# A nanobody against a Methanoregulaceae STAS domain protein

The target was a STAS domain protein from Methanoregulaceae: MELQCENRGEIRVVRVSGRIDSSNADEFSRDIRRVITGGSRQLLLDFAGVPYINSAGLRAVLVAAKSLKMPGDRCVICGLSPEVKEIFELAGFMNILRTYPSVDDAITHW

The starting nanobody, numbered sequentially along its chain, was: QVQLVESGGGSVQAGGSLRLSCAASGSTSSINGTGWYRQAPGKQRELVAAINSGGYTYYADFVKGRFTISRDNAKNTVYLQMNSLKPEDTAVYYCKALALDYGYSGEIYFYWGQGTQVTVSS

Predicted complex (target, then binder):
């Protein structure tokens, strides 16, 4: 599992690649936290490269979303595979996080 | 292990109502969320509505206002109340459960029911 970061204006785009499972969920959580504590308040998580996420990975996403709850903060996800999207739907994440098909769609509707 | 059984499907005229039931058995305490999906002939399976263990609900845009998802924890059953049915709602309806393994791995499991046919005639 790897993270690659870039900026699109004030939006910090975090591209996640690989499975998020018990071997790396703690690392994923720490890496996302570093992005937020580094001052990024407009966060876009690009999950196009994520084929699977476990319960610990879901928790890390939820913690990130809750950390960005001040006025003007935003946490958005894009690129969910059909399987990961179903996890988010059934776990109730669609009511907490805005999702879009792609980075470009998310930025267009920011 | 979780087993899901759908019921309540059938034939109804446009404008009618049906109530689908998804009864869960087995390790039902592991269920974190349940959703209703549908698949019409020649189309992809699509989410209709979902409800999680905390009671949060989600509805697809095309069914908001007509369908209501609810849960009876005592019966381990999730319901889909379908009102104002249209011929376009004709499909096989499936329930799907998300279950969490509370072990250190945190594995996620899905369980499907076998489906129940809903047919809406004009």
């Amino acid at each position: 599992m790897e993270l690659q970061c870039e900026n699109r204006g004030e939006i910090r785009v975090v591209r996640v690649s690989g499975r998020i499972d018990s071997s790396n969920a703690d690392e994923f959580s720490r890496d996302i936290r570093r992005v937020i504590t580094g001052g990024s308040r407009q966060l876009l998580l690009d999950f196009a490269g994520v084929p699977y996420i476990n319960s610990a990975g879901l928790r890390a996403v939820l913690v990130a979303a809750k950390s960005l709850k001040m006025p003007g903060d935003r946490c958005v996800i894009c690129g969910l595979s059909p399987e990961v999207k179903e996890i988010f739907e059934l776990a109730g994440f669609m009511n907490i996080l805005r999702t879009y098909p792609s980075v470009d769609d998310a930025i267009t509707h920011w | 292990q979780v087993q899901l059984v759908e019921s309540g499907g059938g034939s109804v005229q446009a404008g009618g109502s049906l109530r689908l039931s998804c009864a869960a058995s087995g390790s039902t305490s592991s269920i974190n969320g349940t959703g209703w999906y549908r698949q019409a002939p020649g189309k992809q399976r699509e989410l209709v509505a979902a409800i999680n263990s905390g009671g949060y609900t989600y509805y697809a845009d095309f069914v908001k206002g007509r369908f209501t998802i609810s849960r009876d924890n005592a019966k381990n059953t999730v319901y889909l109340q379908m009102n104002s049915l249209k011929p376009e709602d004709t499909a096989v309806y499936y329930c799907k459960a998300l279950a969490l393994d509370y072990g250190y791995s945190g594995e996620i499991y899905f369980y499907w029911g076998q489906g129940t046919q809903v047919t809406v005639s004009s």

All structures and changes in binding described here were computed, and none was confirmed by measurement.

## The binder loops at target L90 and S55

The first variant was N32W/G33V/Y58S/A97I. Binder N32 and G33 in CDR1 and A97 in CDR3 had grazed target L90, with N32 also near A91, while Y58 in CDR2 had rested on target M94. Per the model, the combination probably lowered affinity sharply. No reliable pose emerged. Three larger side chains may have crowded L90, but no single substitution could be blamed.

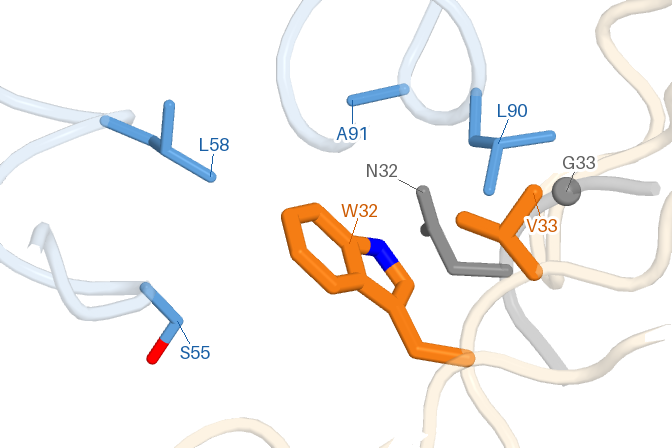
N32W and G33V near target S55, L58, L90 and A91, with old side chains gray, new ones orange and target residues blue. Each close-up shows one of several predicted models, with close polar atoms joined by dashes; some don't hold up in repeat predictions, and the text doesn't count them.

G106V altered a CDR3 glycine whose backbone had hydrogen-bonded to target S55, in a helix. This sequence was predicted to bind far more loosely than the starting design, still the current lead. It had no convincing pose. Glycine allows bends and close approaches that valine resists, so the backbone contact may have become harder to make.

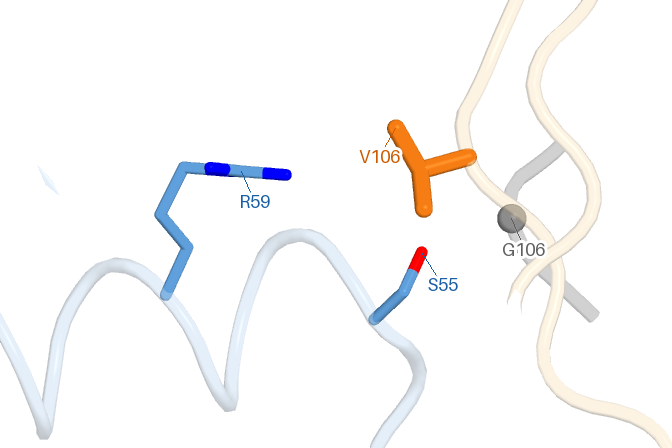
G106V beside target S55 and R59.

Y58I replaced the CDR2 tyrosine lying against target M94. The substitution left the predicted interaction essentially alone, and the current lead stayed. Isoleucine kept the M94 contact and also reached target E89, suggesting that an aliphatic side chain could stand in for the ring.

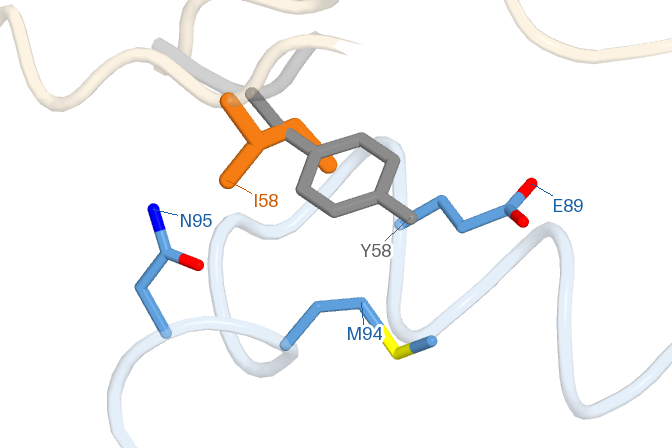
Y58I with target E89, M94 and N95.

I108H/F110H changed two hydrophobic CDR3 residues. I108 had touched target N54, L58 and I87, with a backbone hydrogen bond to target Y52, and F110 had covered target E86, I87 and L90. In the model, the pair probably cost a great deal of affinity. No dependable complex formed. Polar histidines plausibly suited this largely nonpolar surface poorly, though their effects were not separated.

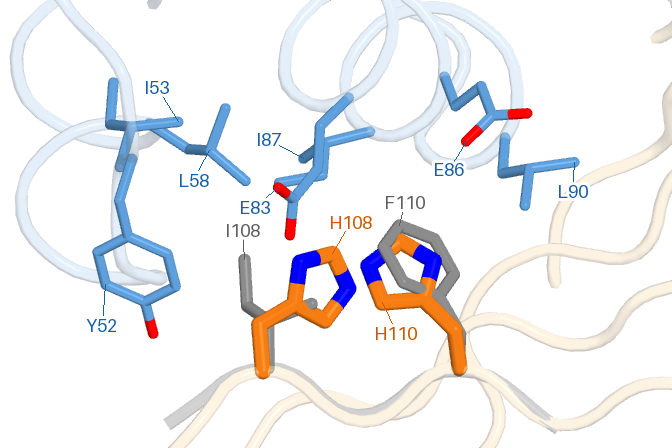
I108H and F110H among target Y52, L58, E86, I87 and L90.

G35Y put a ring on a CDR1 position that had only brushed target L90. The resulting sequence bound much more loosely in the prediction. The model could not place it with confidence, possibly because the space beside L90 had no room for a large side chain.

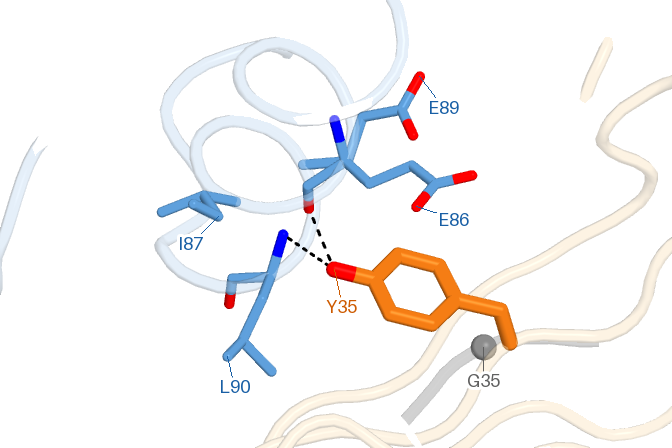
G35Y near target E86, I87, E89 and L90.

## CDR2 and CDR3 across the target helices

Next came N32F/N52W/Y58L/F110R. Binder N32 had grazed target L90 and A91, and N52 had touched A91 and G92 while hydrogen-bonding to the A91 backbone. Y58 had lain on target M94, and F110 on E86, I87 and L90. Together the substitutions left the computed interaction about where it was, and none was kept.

F32 and W52 both met target A91, L58 met E89 and M94, and R110 retained only I87. Binder S105 gained a backbone hydrogen bond to target S22, while L98 lost A91. Gains and losses may have cancelled, but neither the N52 hydrogen bond nor the F110 ring appeared indispensable.

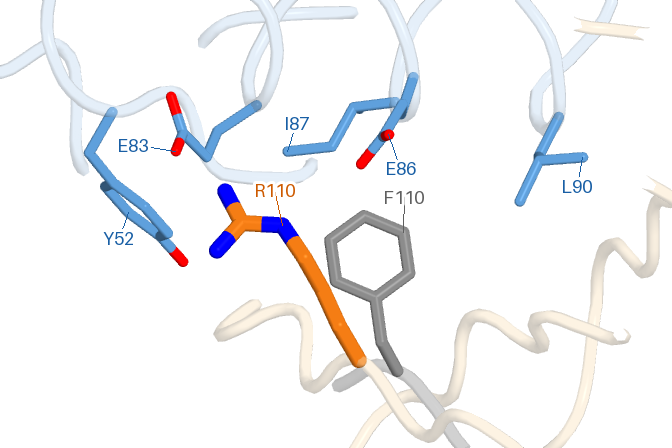
F110R with target Y52, E83, E86, I87 and L90.

E107G removed a CDR3 glutamate that had hydrogen-bonded to target Y52. Per the model, it probably boosted affinity, and the variant became the current lead.

G107 itself only skimmed target S55, but binder D101 gained a backbone hydrogen bond to S55, and Y102 settled against S55 and R59. The contacts of binder T57 with target N95, Y58 with M94 and K96 with L90 were lost. A more flexible CDR3 probably fitted the S55 helix better, outweighing those losses.

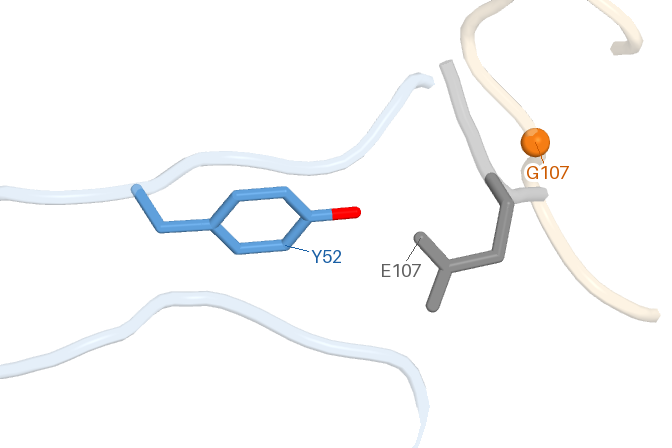
E107G beside target Y52.

G33L/N52Y/Y56Q/K96R followed. Binder G33 had been close to target L90, N52 had engaged A91 and G92, Y56 had lain on N95, and K96 had formed a salt bridge with E86. The sequence was predicted to bind far more loosely. No credible pose remained. Crowding at position 33 was one possibility. Bulk at 52 was a less persuasive one, since tryptophan had been accommodated there earlier.

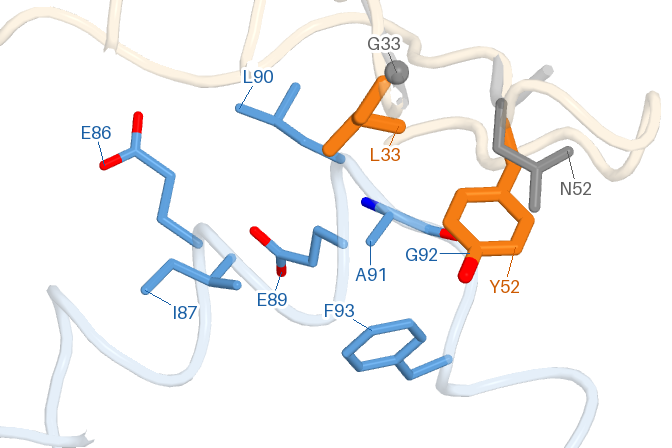
N52Y and G33L near target L90, A91, G92 and F93.

Y56Q was then made alone, removing the CDR2 ring from target N95. It weakened the modelled interaction, though less than the preceding combination had. Glutamine made only glancing contact with target G92 and N95. Other contacts shifted both ways: binder T57 regained its hydrogen bond to N95, for example, while Y37 lost target E86 and L98 lost I87. A flat ring probably offered N95 a better surface than a flexible amide did.

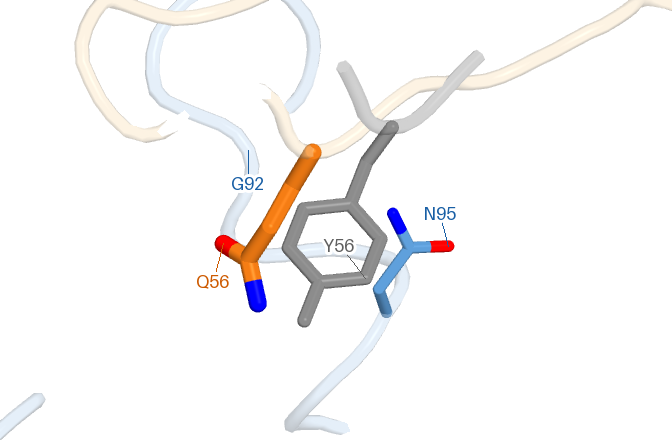
Y56Q with target G92 and N95.

N32D/N52S/Y56F/Y102F altered all three CDRs. Binder N32 had grazed target L90 and A91, N52 had engaged A91 and G92, Y56 had touched N95, and Y102 had lain on S55 and R59. By the model's account, the set probably raised affinity, and it was carried forward as the current lead.

Both phenylalanines kept their tyrosines' contacts, suggesting that the hydroxyls were dispensable. D32 stayed peripheral, and S52 touched target A91 without the former hydrogen bond. Binder L100 gained target F93, while Y37 lost L90. The new hydrophobic contact may have helped, but no substitution could be credited individually.

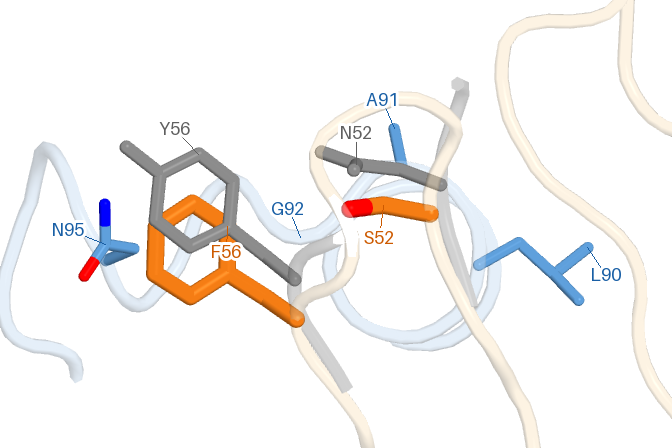
N52S and Y56F with target L90, A91, G92 and N95.

A50E/S52Q/F56L/I108Q changed binder residues that had rested on target L90 (A50), A91 (S52), N95 (F56) and N54, S55 and I87 (I108). This sequence bound far more loosely in the calculation. It also docked differently: E50 formed salt bridges with target R33 and R34, Q108 hydrogen-bonded to R12, Q52 grazed R33 and T37, and L56 had no steady partner. Placing charged and polar groups at nonpolar contacts probably disfavored the original site.

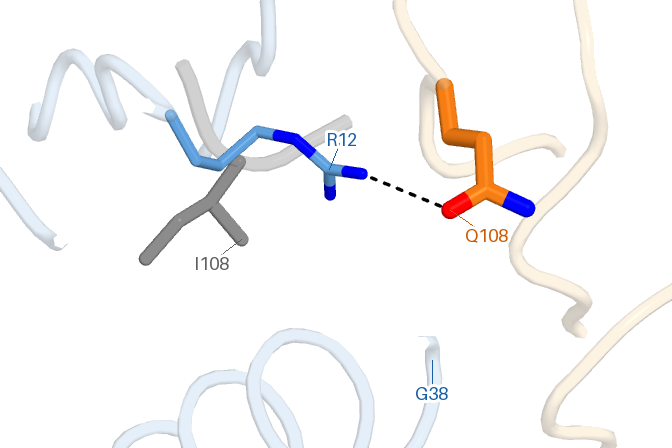
I108Q with target R12 and G38.

## The surface around target I87 and its edges

F56Y/F110Y added a hydroxyl to the ring on target N95 and another to the ring on target I87 and L90. The pair strengthened the predicted interaction and became the current lead. Y56 still lay on N95, Y110 only lightly touched target E83, E86, I87 and L90, and binder I108 lost S55. Tyrosine might suit the boundary between acidic and nonpolar residues, but the contacts did not explain the gain or assign it to either substitution.

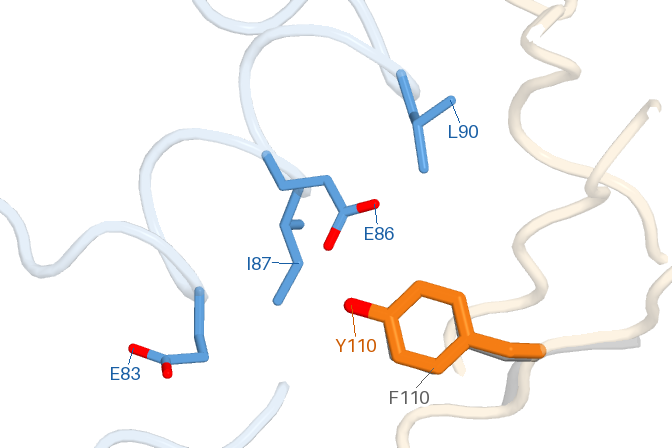
F110Y with target E83, E86, I87 and L90.

A50G/L98G/D101S/S105G shortened four side chains. Binder A50 had touched target L90, and L98 had spanned I87, L90 and A91. D101 had made a backbone hydrogen bond to target S55, and S105 had skirted S22 and N54. Per the model, the set probably lowered affinity steeply. The binder moved, leaving G50 and G98 grazing target T108 and H109, respectively, and the other two without steady contacts. Lost hydrophobic surface and a floppier CDR3 were both plausible causes.

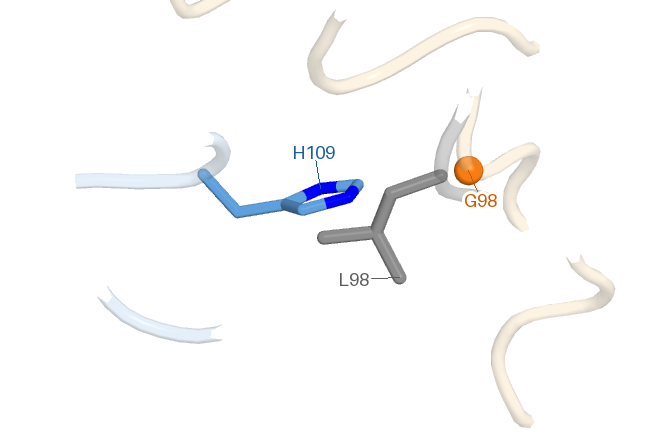
L98G with target H109.

In D32A/S52T/Y58I/Y110W, binder D32 had been at the fringe of target L90 and A91, and S52 had touched A91. Y58 had by now acquired a hydrogen bond to target E89, and Y110 had lightly touched E83, E86, I87 and L90. The sequence was predicted to bind more loosely.

W110 lay more fully on target E86, I87 and L90, T52 shifted to G92, and A32 remained peripheral. Despite some new contacts elsewhere, binder L47 lost target E89, A50 lost L90 and L100 lost F93. I58 touched E89 but could not hydrogen-bond to it, which may have mattered more than when Y58I was first tried and no such bond existed.

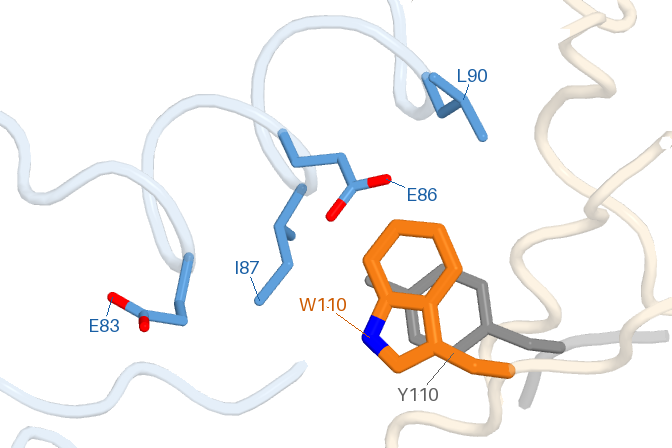
Y110W with target E83, E86, I87 and L90.

G35P returned to the CDR1 glycine bordering target L90. It greatly weakened the computed interaction. As with tyrosine, no trustworthy pose was found. Proline restricts the backbone and removes its amide hydrogen, so the two results suggested a need for glycine's small size, its backbone properties or both.

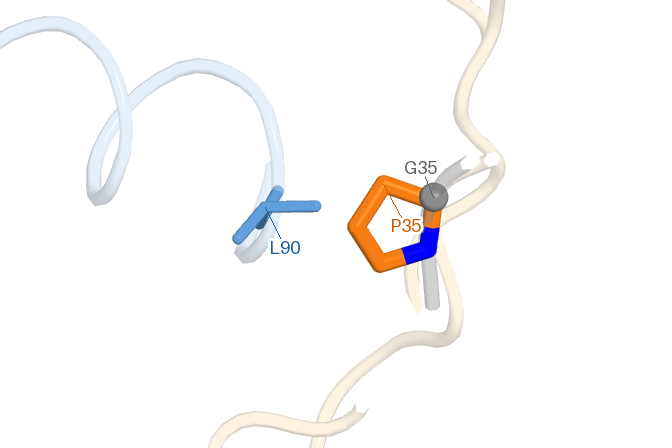
G35P beside target L90.

## CDR3 between target S55 and A91

L100I/G106I introduced two β-branched residues into CDR3. L100 had bridged target S55, I87 and F93, and the G106 backbone had hydrogen-bonded to S55. In the model, the pair probably reduced affinity.

I100 kept S55 and F93 but lost I87, and I106 touched S55 without the hydrogen bonds, although binder F102 gained target L58. Either loss could have contributed. The binder stayed in place, unlike with G106V in the starting design, so a side chain at 106 seemed unfavorable without always being prohibitive.

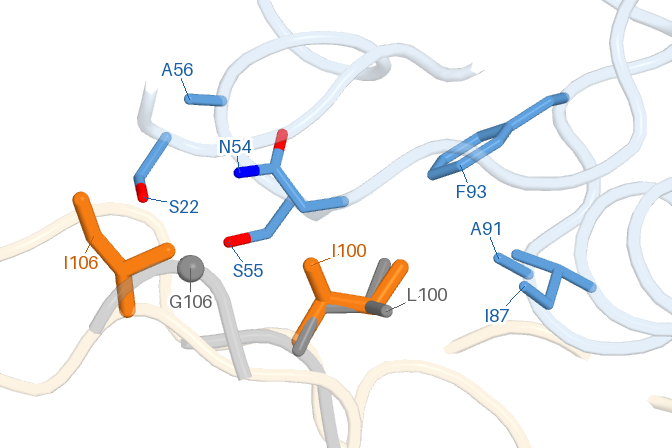
L100I and G106I near target N54, S55, I87 and F93.

G33N/I51L/F102W/I108T changed binder G33 and CDR2 residue I51, both marginally in contact with target L90, along with F102 on target S55 and R59 and I108 on N54 and I87. The sequence bound much more loosely in the prediction. It yielded no reliable complex. Added bulk at 33 or lost hydrophobic surface at 108 would fit earlier results, but neither was isolated.

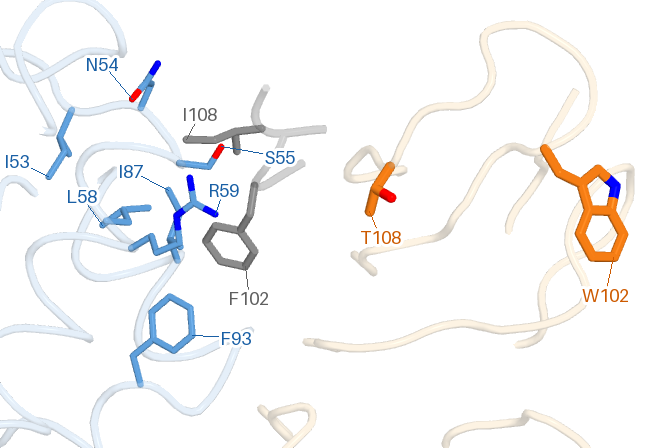
I108T and F102W near target N54, S55, L58, R59 and I87.

L98F enlarged the CDR3 leucine seated against target I87, L90 and A91. This single substitution severely weakened the modelled interaction. No pose could be assigned with confidence. Phenylalanine is also hydrophobic, so the likely problem was shape: a rigid ring may not have fitted where the branched leucine did.

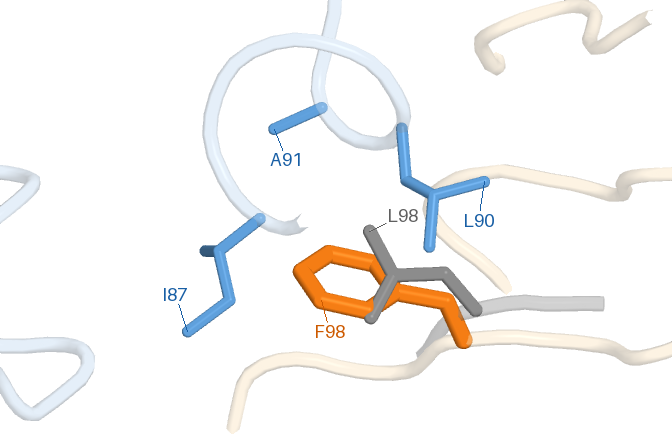
L98F with target I87, L90 and A91.

I51L/D101S/G106K/I108L altered binder I51 near target L90, the D101 and G106 positions whose backbones had bonded to target S55, and I108 on target N54 and I87. Per the model, the combination probably lowered affinity drastically. It produced no convincing pose. Lysine at 106 may have disturbed the fit against S55 or been repelled by target R59, but the other substitutions could also have contributed.

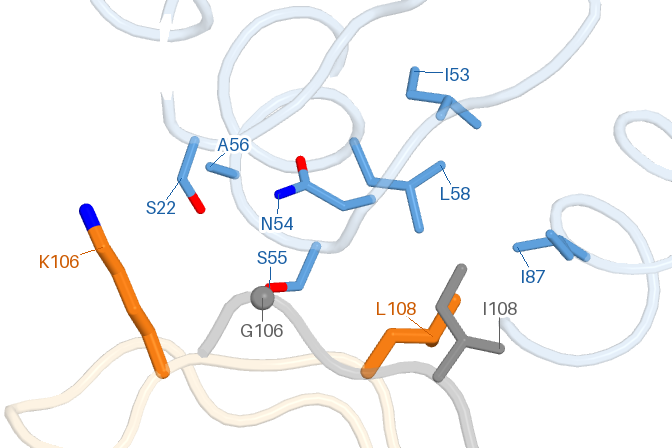
I108L and G106K near target N54, S55, L58 and I87.

## The whole interface

The best design was the F56Y/F110Y variant, which differed from the start by N32D/N52S/Y102F/E107G/F110Y. It was predicted to bind far better than the starting nanobody, with moderate confidence in the modelled interface.

Its sequence was: QVQLVESGGGSVQAGGSLRLSCAASGSTSSIDGTGWYRQAPGKQRELVAAISSGGYTYYADFVKGRFTISRDNAKNTVYLQMNSLKPEDTAVYYCKALALDFGYSGGIYYYWGQGTQVTVSS

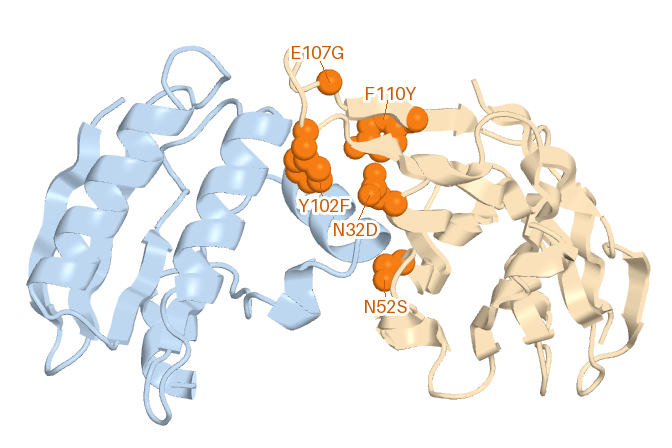
The final complex, with the target pale blue, the binder pale orange and side chains that differ from the start shown as orange spheres.

The predictions favored closely fitted aliphatic side chains on the target's nonpolar patch of I87, L90, A91 and F93. Binder A50, L98, L100 and I108 supplied them, with the small S52 beside A91. At target S55 the preference was for backbone hydrogen bonds from binder D101, G106 and G107, with glycine at both 106 and 107 and the F102 ring lying over S55 and R59.

Around the edge, the favored design paired binder K96 and framework Y37 with target E86, and Y58 and framework L47 with E89. An aromatic ring at binder 56, either tyrosine or phenylalanine, suited target N95. Tyrosine at 110 accompanied a predicted gain, although that position was comparatively tolerant.

The predictions argued most directly against tyrosine or proline at binder 35, phenylalanine at 98, valine at 106 and glutamine at 56. Replacing G33 or I108, or putting a charge at 50, also looked unfavorable, but only in variants that carried other substitutions.